# Redesigning a minibinder against a Gemmata RelE/ParE family toxin

The target was a type II toxin-antitoxin system RelE/ParE family toxin from Gemmata.

Target sequence: MSAVVSPAAQADTMAIALWYDQQPGRYGTAFNEAVRSAIRAISDAPRQFPPAEDAPTGREFREYFIERFQRRVIYQVRGEDVLVVAVIHSSRRPGAWHRNLPADPPSETT

Starting minibinder sequence: MKKWYDEEQIKYAEGFLKKLVKEAEEKGDKEYIERVEKLAEIQLEIAQNNEEARKLLKKAIKGLKKLIEKS

This is the structural model for those sequences.
């Protein structure tokens, strides 16, 4: 199965990469590569990584930790579907990413 | 196809990318614009399974490449 990245998570990832590229070392490219590798790992085995402990109840959220950049890649698992919903700094308050969660898709709607 | 996210997600991403291209134009530095364009190209691979995100990224990349061509 292959993970889908939400448009908001995509935009936030780009914003982070731009920020790193404006810092000494210009780590924007390396950050983007780390996120791409995280998404590949998530796609290969979406239930291998631990639950996001600050997740709201009723939905299966998990996280991949990017140690180099101290980022949590938060994704939802729903049957065979995987959606990356957020990329956040590990020091962010628990649950800070809940405000930007997409709604669950309505059944039978396209 | 079912969508897993709403139109607000798409509008947020579109607004971000439009602002990104506008800021690149305002700064006018070819090296900066080239770096932004390169970062956006990698994002296409991150968005490989999201046609809507890819369309927004491709539009931004096209805009950035036109700015590079002018500088």
């Amino acid at each position: 199965m292959s993970a889908v990245v939400s448009p908001a998570a995509q935009a936030d990832t780009m914003a982070i990469a731009l920020w790193y590229d404006q810092q000494p070392g210009r780590y924007g490219t390396a950050f983007n590569e780390a996120v791409r590798s995280a998404i590949r790992a998530i796609s290969d085995a979406p239930r291998q990584f631990p639950p996001a402990e600050d997740a709201p109840t009723g939905r299966e959220f998990r996280e991949y930790f990017i140690e180099r950049f101290q980022r949590r890649v938060i994704y939802q698992v729903r049957g065979e579907d995987v959606l990356v919903v957020a990329v956040i700094h590990s020091s962010r308050r628990p649950g800070a990413w809940h405000r930007n969660l997409p709604a669950d898709p309505p059944s039978e709607t396209t | 196809m079912k969508k897993w996210y709403d139109e607000e997600q798409i509008k947020y991403a579109e607004g971000f990318l439009k602002k990104l291209v506008k800021e690149a134009e305002e700064k006018g530095d070819k090296e900066y614009i080239e770096r932004v364009e390169k970062l956006a190209e990698i994002q296409l691979e991150i968005a490989q399974n999201n046609e809507e995100a890819r369309k927004l990224l491709k539009k931004a990349i096209k805009g950035l490449k036109k700015l590079i061509e002018k500088s």

All structures and outcomes here were computed rather than measured, so every effect on binding is a prediction.

## Step 1: Lys3Phe/Gln43Asn

For Lys3Phe/Gln43Asn, the binding prediction was parity with the starting design, which remained the incumbent. In binder helix 2, the shorter Asn43 still hydrogen-bonded to target Gln10 and Asn32 and lay against Met14, although a backbone hydrogen bond to Gln10 disappeared. Binder loop position 3 only grazed the target with either side chain.

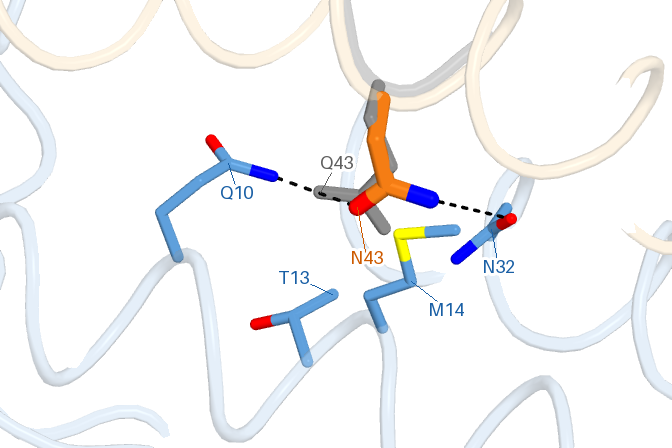
Gln43Asn, with the old side chain in gray, the new one in orange, and target Gln10, Thr13, Met14 and Asn32 in blue. In every panel, a dashed line is a polar contact in that particular model; the text goes by what most predictions agree on, which may be fewer bonds.

## Step 2: Tyr5Leu/Gln43Glu

Against the incumbent, Tyr5Leu/Gln43Glu ranked lower for predicted binding. In the binder's opening loop, Tyr5 had covered target Ser6, Pro7 and Pro102, whereas leucine reached only Pro7. Glu43 kept the glutamine's hydrogen bonds but brought a charge among neutral partners. Either the missing ring or that charge could have been responsible.

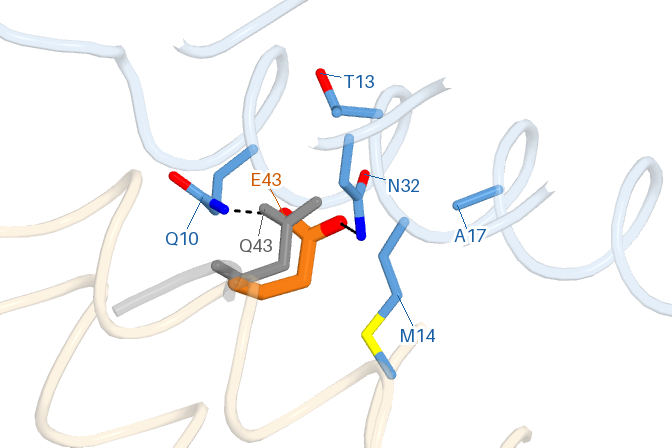
Gln43Glu beside target Gln10, Thr13, Met14, Ala17 and Asn32.

## Step 3: Phe16Leu/Gln43Asn/Glu51Pro

Predicted binding by Phe16Leu/Gln43Asn/Glu51Pro surpassed that of the incumbent, and all three replacements were carried forward. In helix 1, Leu16 stayed against target Ala11 and Ala15 but released Met14. Binder Leu17, Leu20 and Tyr32 gained contact with target Met14, Ala15 and Leu18, respectively, so the smaller side chain may have let its neighbors settle closer. Asn43 preserved the glutamine's hydrogen bonds, and position 51 in helix 3 made no lasting contact before or after. No single replacement could be credited.

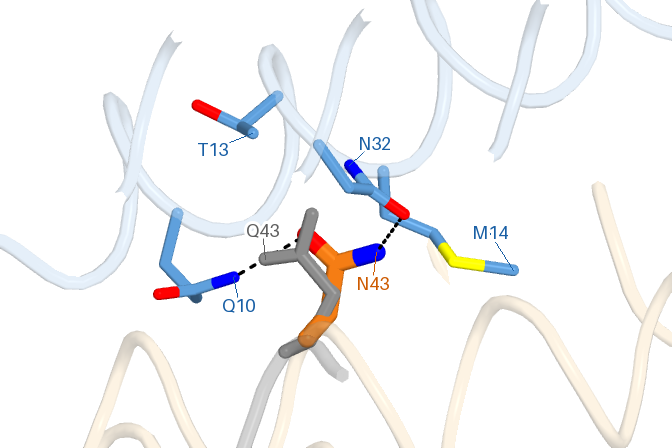
Gln43Asn among target Gln10, Thr13, Met14 and Asn32.

## Step 4: Tyr12Phe/Ala13Asp

Tyr12Phe/Ala13Asp appeared severely detrimental to predicted binding. The variant could not be placed reliably on the target, leaving only the old helix 1 contacts to interpret. Phenylalanine lacked the hydroxyl with which Tyr12 could bond to target Asp12, and aspartate put a charge where Ala13 had rested on the nonpolar ring of target Pro7. Both were plausible costs.

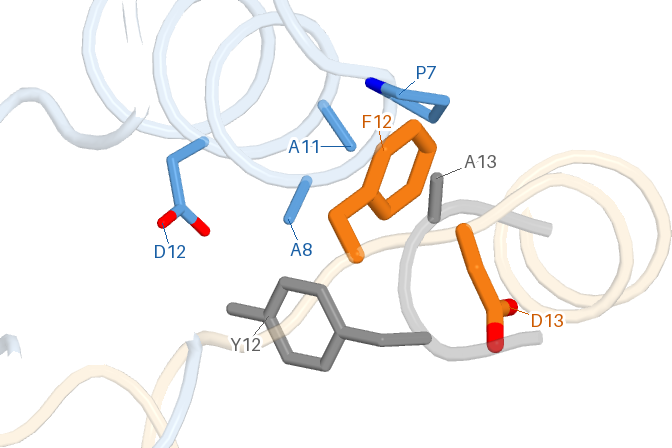
Tyr12Phe/Ala13Asp laid onto the incumbent's pose, with target Pro7, Ala8, Ala11 and Asp12.

## Step 5: Tyr12Leu/Glu31Arg/Leu56Met

Tyr12Leu/Glu31Arg/Leu56Met was evaluated for binding, and the prediction was strongly unfavorable. Leu12 lost the tyrosine's hold on target Ala8 and Asp12, while binder Gln9 lost its hydrogen bond to target Ser6. Reversing the charge at position 31 in helix 2 removed a salt bridge to target Arg26. Met56 in helix 3 settled against target Pro7, evidently without compensating.

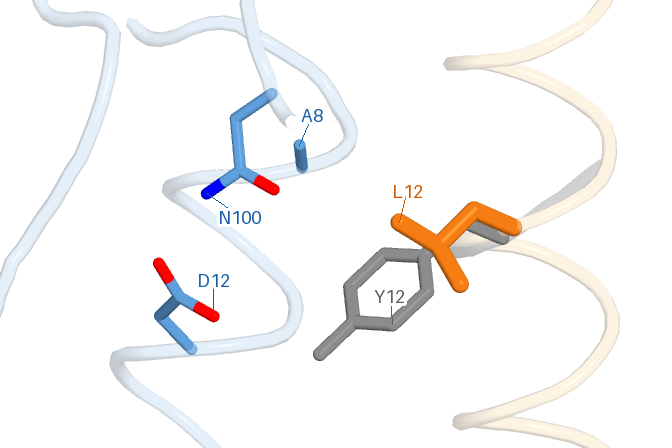
Tyr12Leu near target Ala8, Asp12 and Asn100.

## Step 6: Tyr5Trp/Tyr12Val

For Tyr5Trp/Tyr12Val, the computed result was a large loss of binding relative to the incumbent. Trp5 retained target Pro7 and Leu83 and exchanged Ser6 for Val4. The short Val12 merely brushed target Ala8 and no longer reached Asp12. Valine's poor helix propensity may also have mattered, but its effect could not be separated from the tryptophan's.

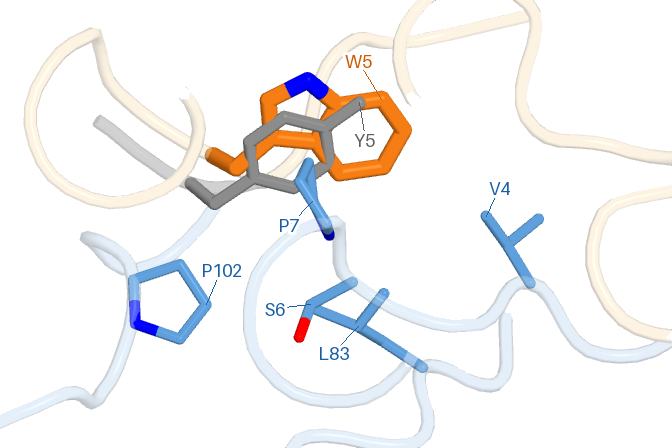
Tyr5Trp with target Val4, Ser6, Pro7, Leu83 and Pro102.

## Step 7: Leu16Lys/Asn43Arg

Compared with the incumbent, Leu16Lys/Asn43Arg ranked far lower for predicted binding. Lys16 left target Ala15 and formed a salt bridge with Asp12, while Arg43 added a hydrogen bond to target Thr13 but lost the backbone bond to Gln10. Binder Asn49 also lost its bond to the backbone of target Ala3. Partly burying these long, charged side chains may have cost more than their new bonds returned.

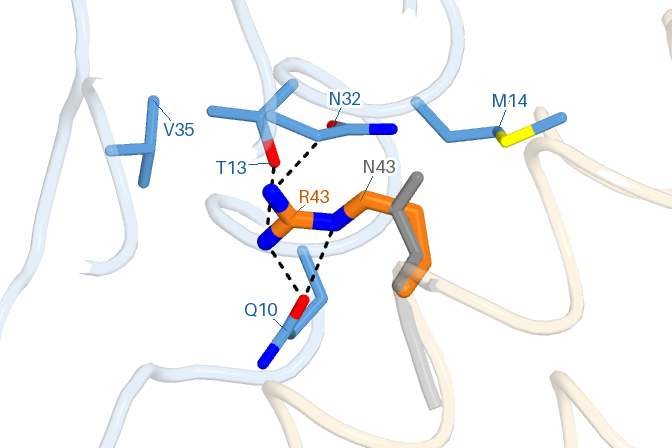
Asn43Arg among target Gln10, Thr13, Met14, Asn32 and Val35.

## Step 8: Arg35Gln/Ala40Ile/Asn43Lys

Modeled binding by Arg35Gln/Ala40Ile/Asn43Lys trailed far behind that of the incumbent. No trustworthy arrangement of the complex emerged, so the cause remained uncertain. All three positions lay in helix 2: glutamine could not reproduce Arg35's salt bridge to target Asp21, and Ile40 and Lys43 added bulk and charge where smaller residues had met target Met14.

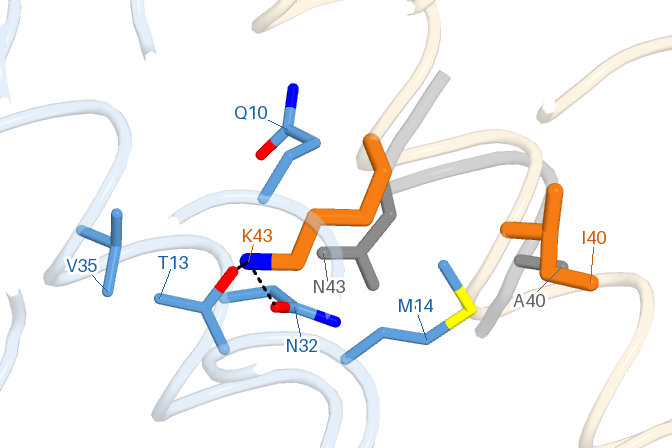
Ala40Ile/Asn43Lys with target Gln10, Thr13, Met14, Asn32 and Val35.

## Step 9: Leu20Ile/Arg35Trp/Ala53Leu

Leu20Ile/Arg35Trp/Ala53Leu looked highly detrimental to computed binding. Trp35 spread over target Leu18, Asp21 and Gly28 but gave up the salt bridge. Ile20 in helix 1 traded target Ala15 for Leu18, and Leu53 in helix 3 reached target Pro7 as well as Gln10. Binder Tyr5, Leu39 and Ala40 all lost some packing, suggesting that the added bulk disturbed the fit.

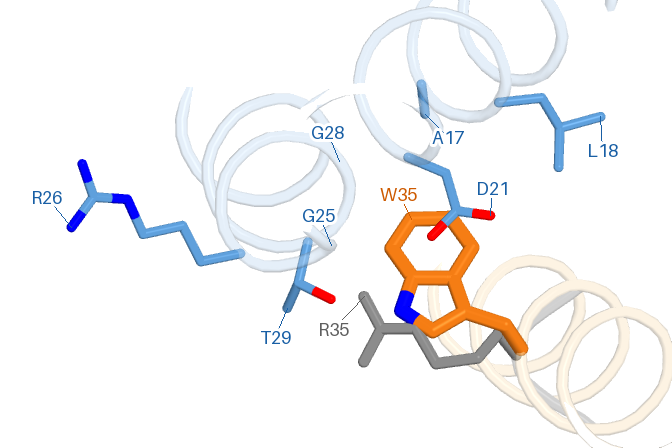
Arg35Trp near target Leu18, Asp21, Arg26 and Gly28.

## Step 10: Arg35Asn/Ile46Pro

The binding prediction for Arg35Asn/Ile46Pro was strongly unfavorable. Asn35 hardly reached target Asp21 and had no charge to pair with it. Ile46 had nestled among target Gln10, Asn32, Val35 and Arg36, of which proline kept only Arg36. Lacking a backbone amide hydrogen, proline may also have distorted helix 2.

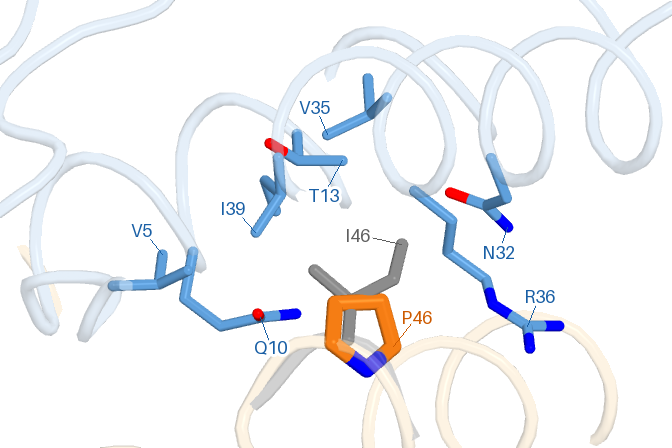
Ile46Pro facing target Gln10, Asn32, Val35, Arg36 and Ile39.

## Step 11: Ala13Leu/Ala53Ser

For Ala13Leu/Ala53Ser, the result was a predicted gain in binding, and the pair was carried forward. Where alanine had met only target Pro7, Leu13 extended across Pro7, Gln10 and Ala11. Ser53 gave up the packing against target Gln10 and only skimmed the surface. Better filling by leucine seemed the likelier explanation, though it was not tested alone. Binder Tyr12 shifted to target Ala11 and lost its hydrogen bond to Asp12, so that bond appeared dispensable here.

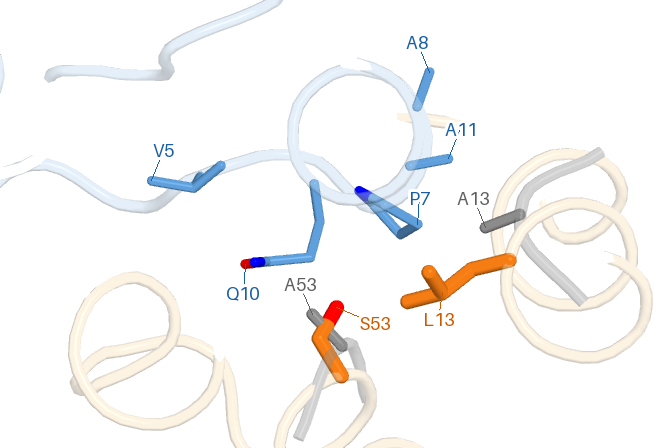
Ala13Leu/Ala53Ser with target Val5, Pro7, Ala8, Gln10 and Ala11.

## Step 12: Arg35Gln/Asn43Ser

Set against the new incumbent, Arg35Gln/Asn43Ser ranked lower for predicted binding. Gln35 replaced the salt bridge to target Asp21 with hydrogen bonds. Ser43 kept only the backbone bond to target Gln10, apparently being too short to bridge Gln10 and Asn32 or to lean on Met14. Either change could have accounted for the decline.

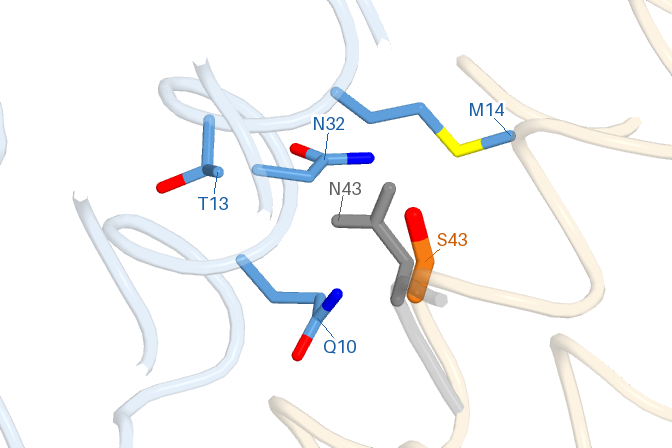
Asn43Ser beside target Gln10, Thr13, Met14 and Asn32.

## Step 13: Tyr12Met/Ile42Lys

Predicted binding by Tyr12Met/Ile42Lys resembled that of the incumbent, which was retained. Met12 rested on target Ala8 instead of Ala11, and Lys42 in helix 2 kept target Asn32 while leaving Thr29. Tyrosine was therefore replaceable in this background, and the earlier losses may have reflected the companion replacements or the absence of Leu13. Binder Glu31 also lost its salt bridge to target Arg26, with no net penalty.

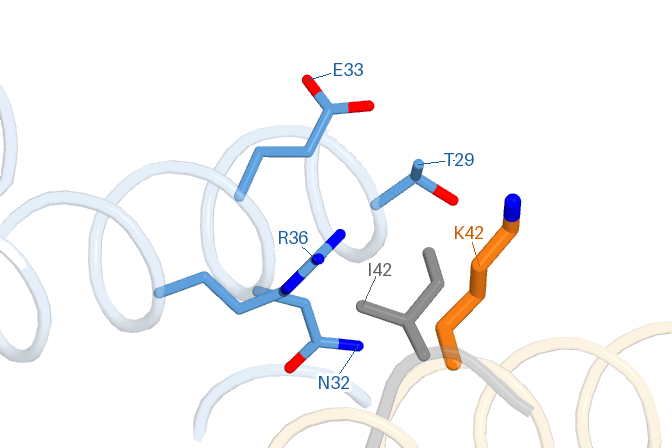
Ile42Lys with target Thr29, Asn32, Glu33 and Arg36.

## Step 14: Leu16Tyr/Ile42Met

Leu16Tyr/Ile42Met appeared inconsequential for predicted binding and was not kept. Tyr16 stayed on target Met14 and moved from Ala11 to Ala15, hydrogen-bonding to its backbone. Met42 added target Glu33 to the isoleucine's partners. The extra contacts brought no evident advantage.

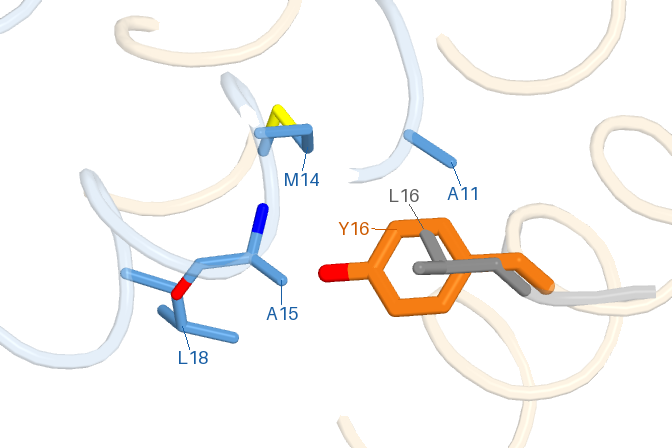
Leu16Tyr against target Ala11, Met14, Ala15 and Leu18.

## Step 15: Met1Ser/Leu56Pro

Met1Ser/Leu56Pro was assessed for binding, and the prediction was favorable, so both replacements joined the incumbent. The terminal Met1 had only brushed target Arg78, and serine made no persistent contact. Position 56 in helix 3 had no steady partner as leucine or proline. The contacts did not explain this gain.

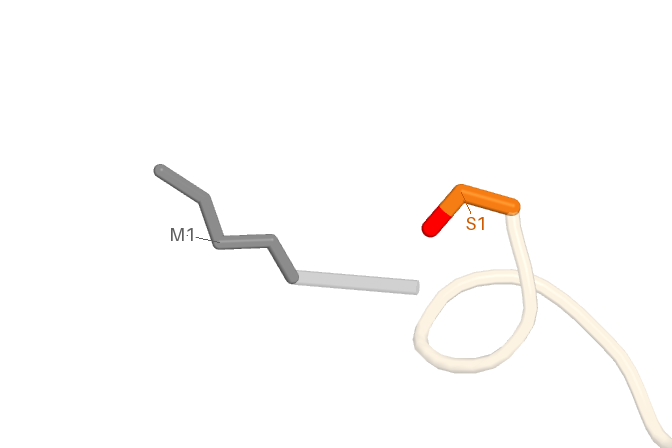
Met1Ser, with the old binder laid onto the new pose and no target residue near enough to draw.

## Step 16: Leu13Gln/Asn50Tyr

For Leu13Gln/Asn50Tyr, computed binding showed a large loss relative to the incumbent. Gln13 hydrogen-bonded to target Gln10 but placed a polar group by the nonpolar Pro7 and Ala11. In the loop after helix 2, Tyr50 lay against target Val4 and Pro7 without asparagine's bond to the Val5 backbone. Binder Tyr5 and Asn43 lost contacts too, and the return of Tyr12's bond to target Asp12 did not rescue the variant.

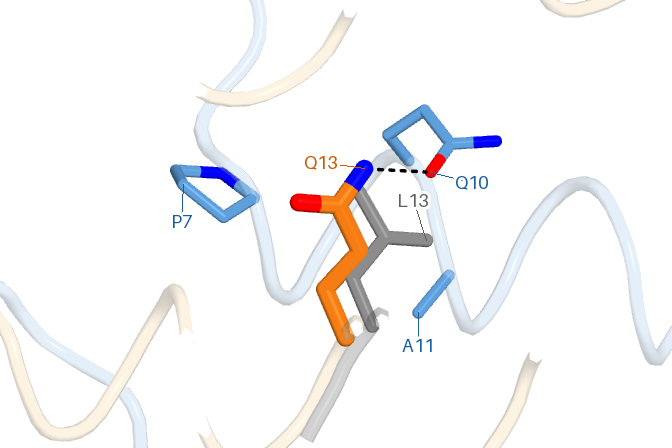
Leu13Gln among target Pro7, Gln10 and Ala11.

## Step 17: Gln9Leu/Ile42Tyr

Benchmarked against the incumbent, Gln9Leu/Ile42Tyr ranked lower for predicted binding. In helix 1, Leu9 still touched target Pro7 and Ala8 but could not make glutamine's hydrogen bonds to target Ser6 and the backbones of Ala8 and Asn100. Tyr42 gained a bond to target Glu33. Since position 42 had accepted other side chains, the lost glutamine was the more likely cause.

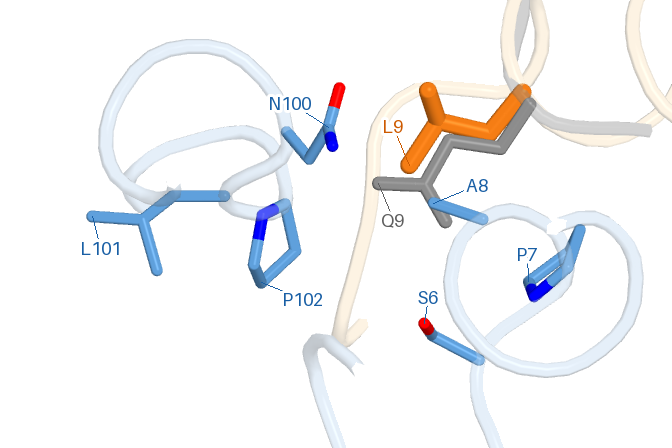
Gln9Leu with target Ser6, Pro7, Ala8 and Asn100.

## Step 18: Trp4Phe/Asn49Gln

Modeled binding by Trp4Phe/Asn49Gln fell short of the incumbent's. In the opening loop, the smaller Phe4 retained target Arg78, Asp81 and Leu83 but missed Gln76. In the loop after helix 2, Gln49 lost both the bond to the target Ala3 backbone and the contact with Val4, suggesting that amide length mattered there.

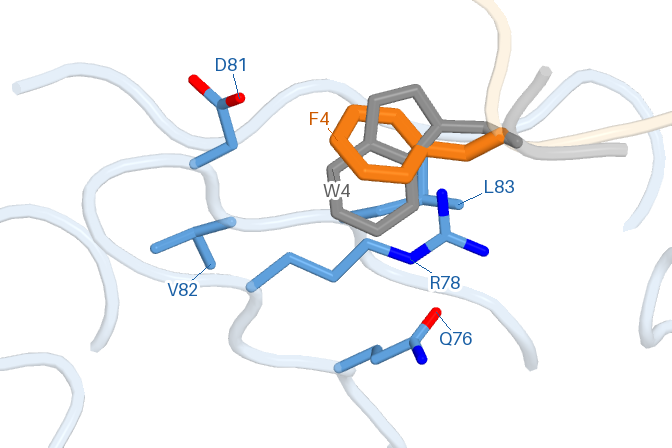
Trp4Phe against target Gln76, Arg78, Asp81, Val82 and Leu83.

## Step 19: Leu16Phe/Ser53Gly

Leu16Phe/Ser53Gly appeared detrimental to predicted binding. Phe16 kept target Ala11 and Met14 and added Ala15, while position 53 remained at the fringe of the interface. Binder Leu39 lost target Met14, but that had also happened in neutral steps, so the contacts explained little. With tyrosine tolerated at position 16, loosening of helix 3 by glycine was a reasonable guess.

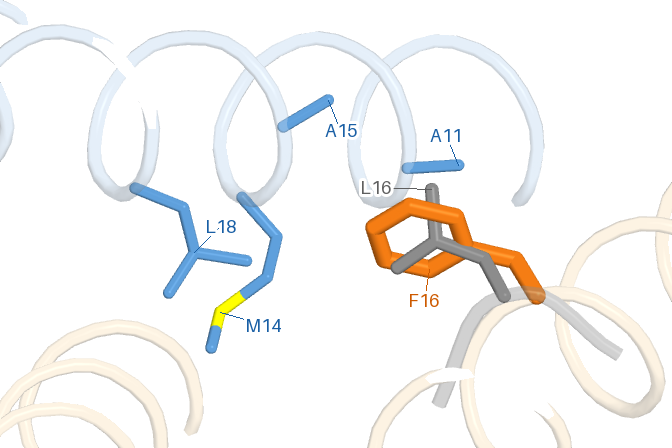
Leu16Phe beside target Ala11, Met14, Ala15 and Leu18.

## The final design and what the target favored

The best design came from step 15 and carried Met1Ser/Ala13Leu/Phe16Leu/Gln43Asn/Glu51Pro/Ala53Ser/Leu56Pro. Its predicted binding ranked far above that of the starting design, and its interface was modeled with confidence.

Final sequence: SKKWYDEEQIKYLEGLLKKLVKEAEEKGDKEYIERVEKLAEINLEIAQNNPESRKPLKKAIKGLKKLIEKS

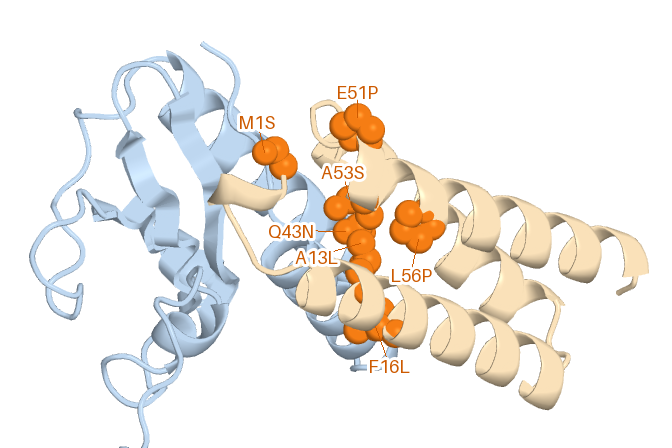
The final complex, with the target in pale blue, the binder in pale orange, and side chains that differ from the start as orange spheres.

The predictions favored a nonpolar center, with binder leucines 13, 16, 20 and 39 covering the target helix from Pro7 to Leu18, and binder Ile46 meeting target Asn32, Val35 and Arg36. At one edge, the aromatic binder residues Trp4 and Tyr5 covered the target strands around Leu83 and the nearby Pro7.

Around that center, they favored neutral amides of suitable reach: binder Gln9 for target Ser6 and nearby backbone, Asn or Gln at 43 for target Gln10 and Asn32, and binder Asn49 and Asn50 for the target backbone at Ala3 and Val5. Binder Arg35 paired with target Asp21, and every variant that replaced it ranked lower. Binder Glu45 paired with target Arg36 but was never varied.

Binder position 42 was permissive, and in the later background positions 12 and 16 accepted methionine and tyrosine, respectively. Because replacements always came in groups, the cautions remained inferences: the predictions disfavored variants with charge at binder positions 13, 16 or 43, proline at 46, glycine at 53, or side chains that gave up the amides' hydrogen bonds, even when new contacts appeared elsewhere.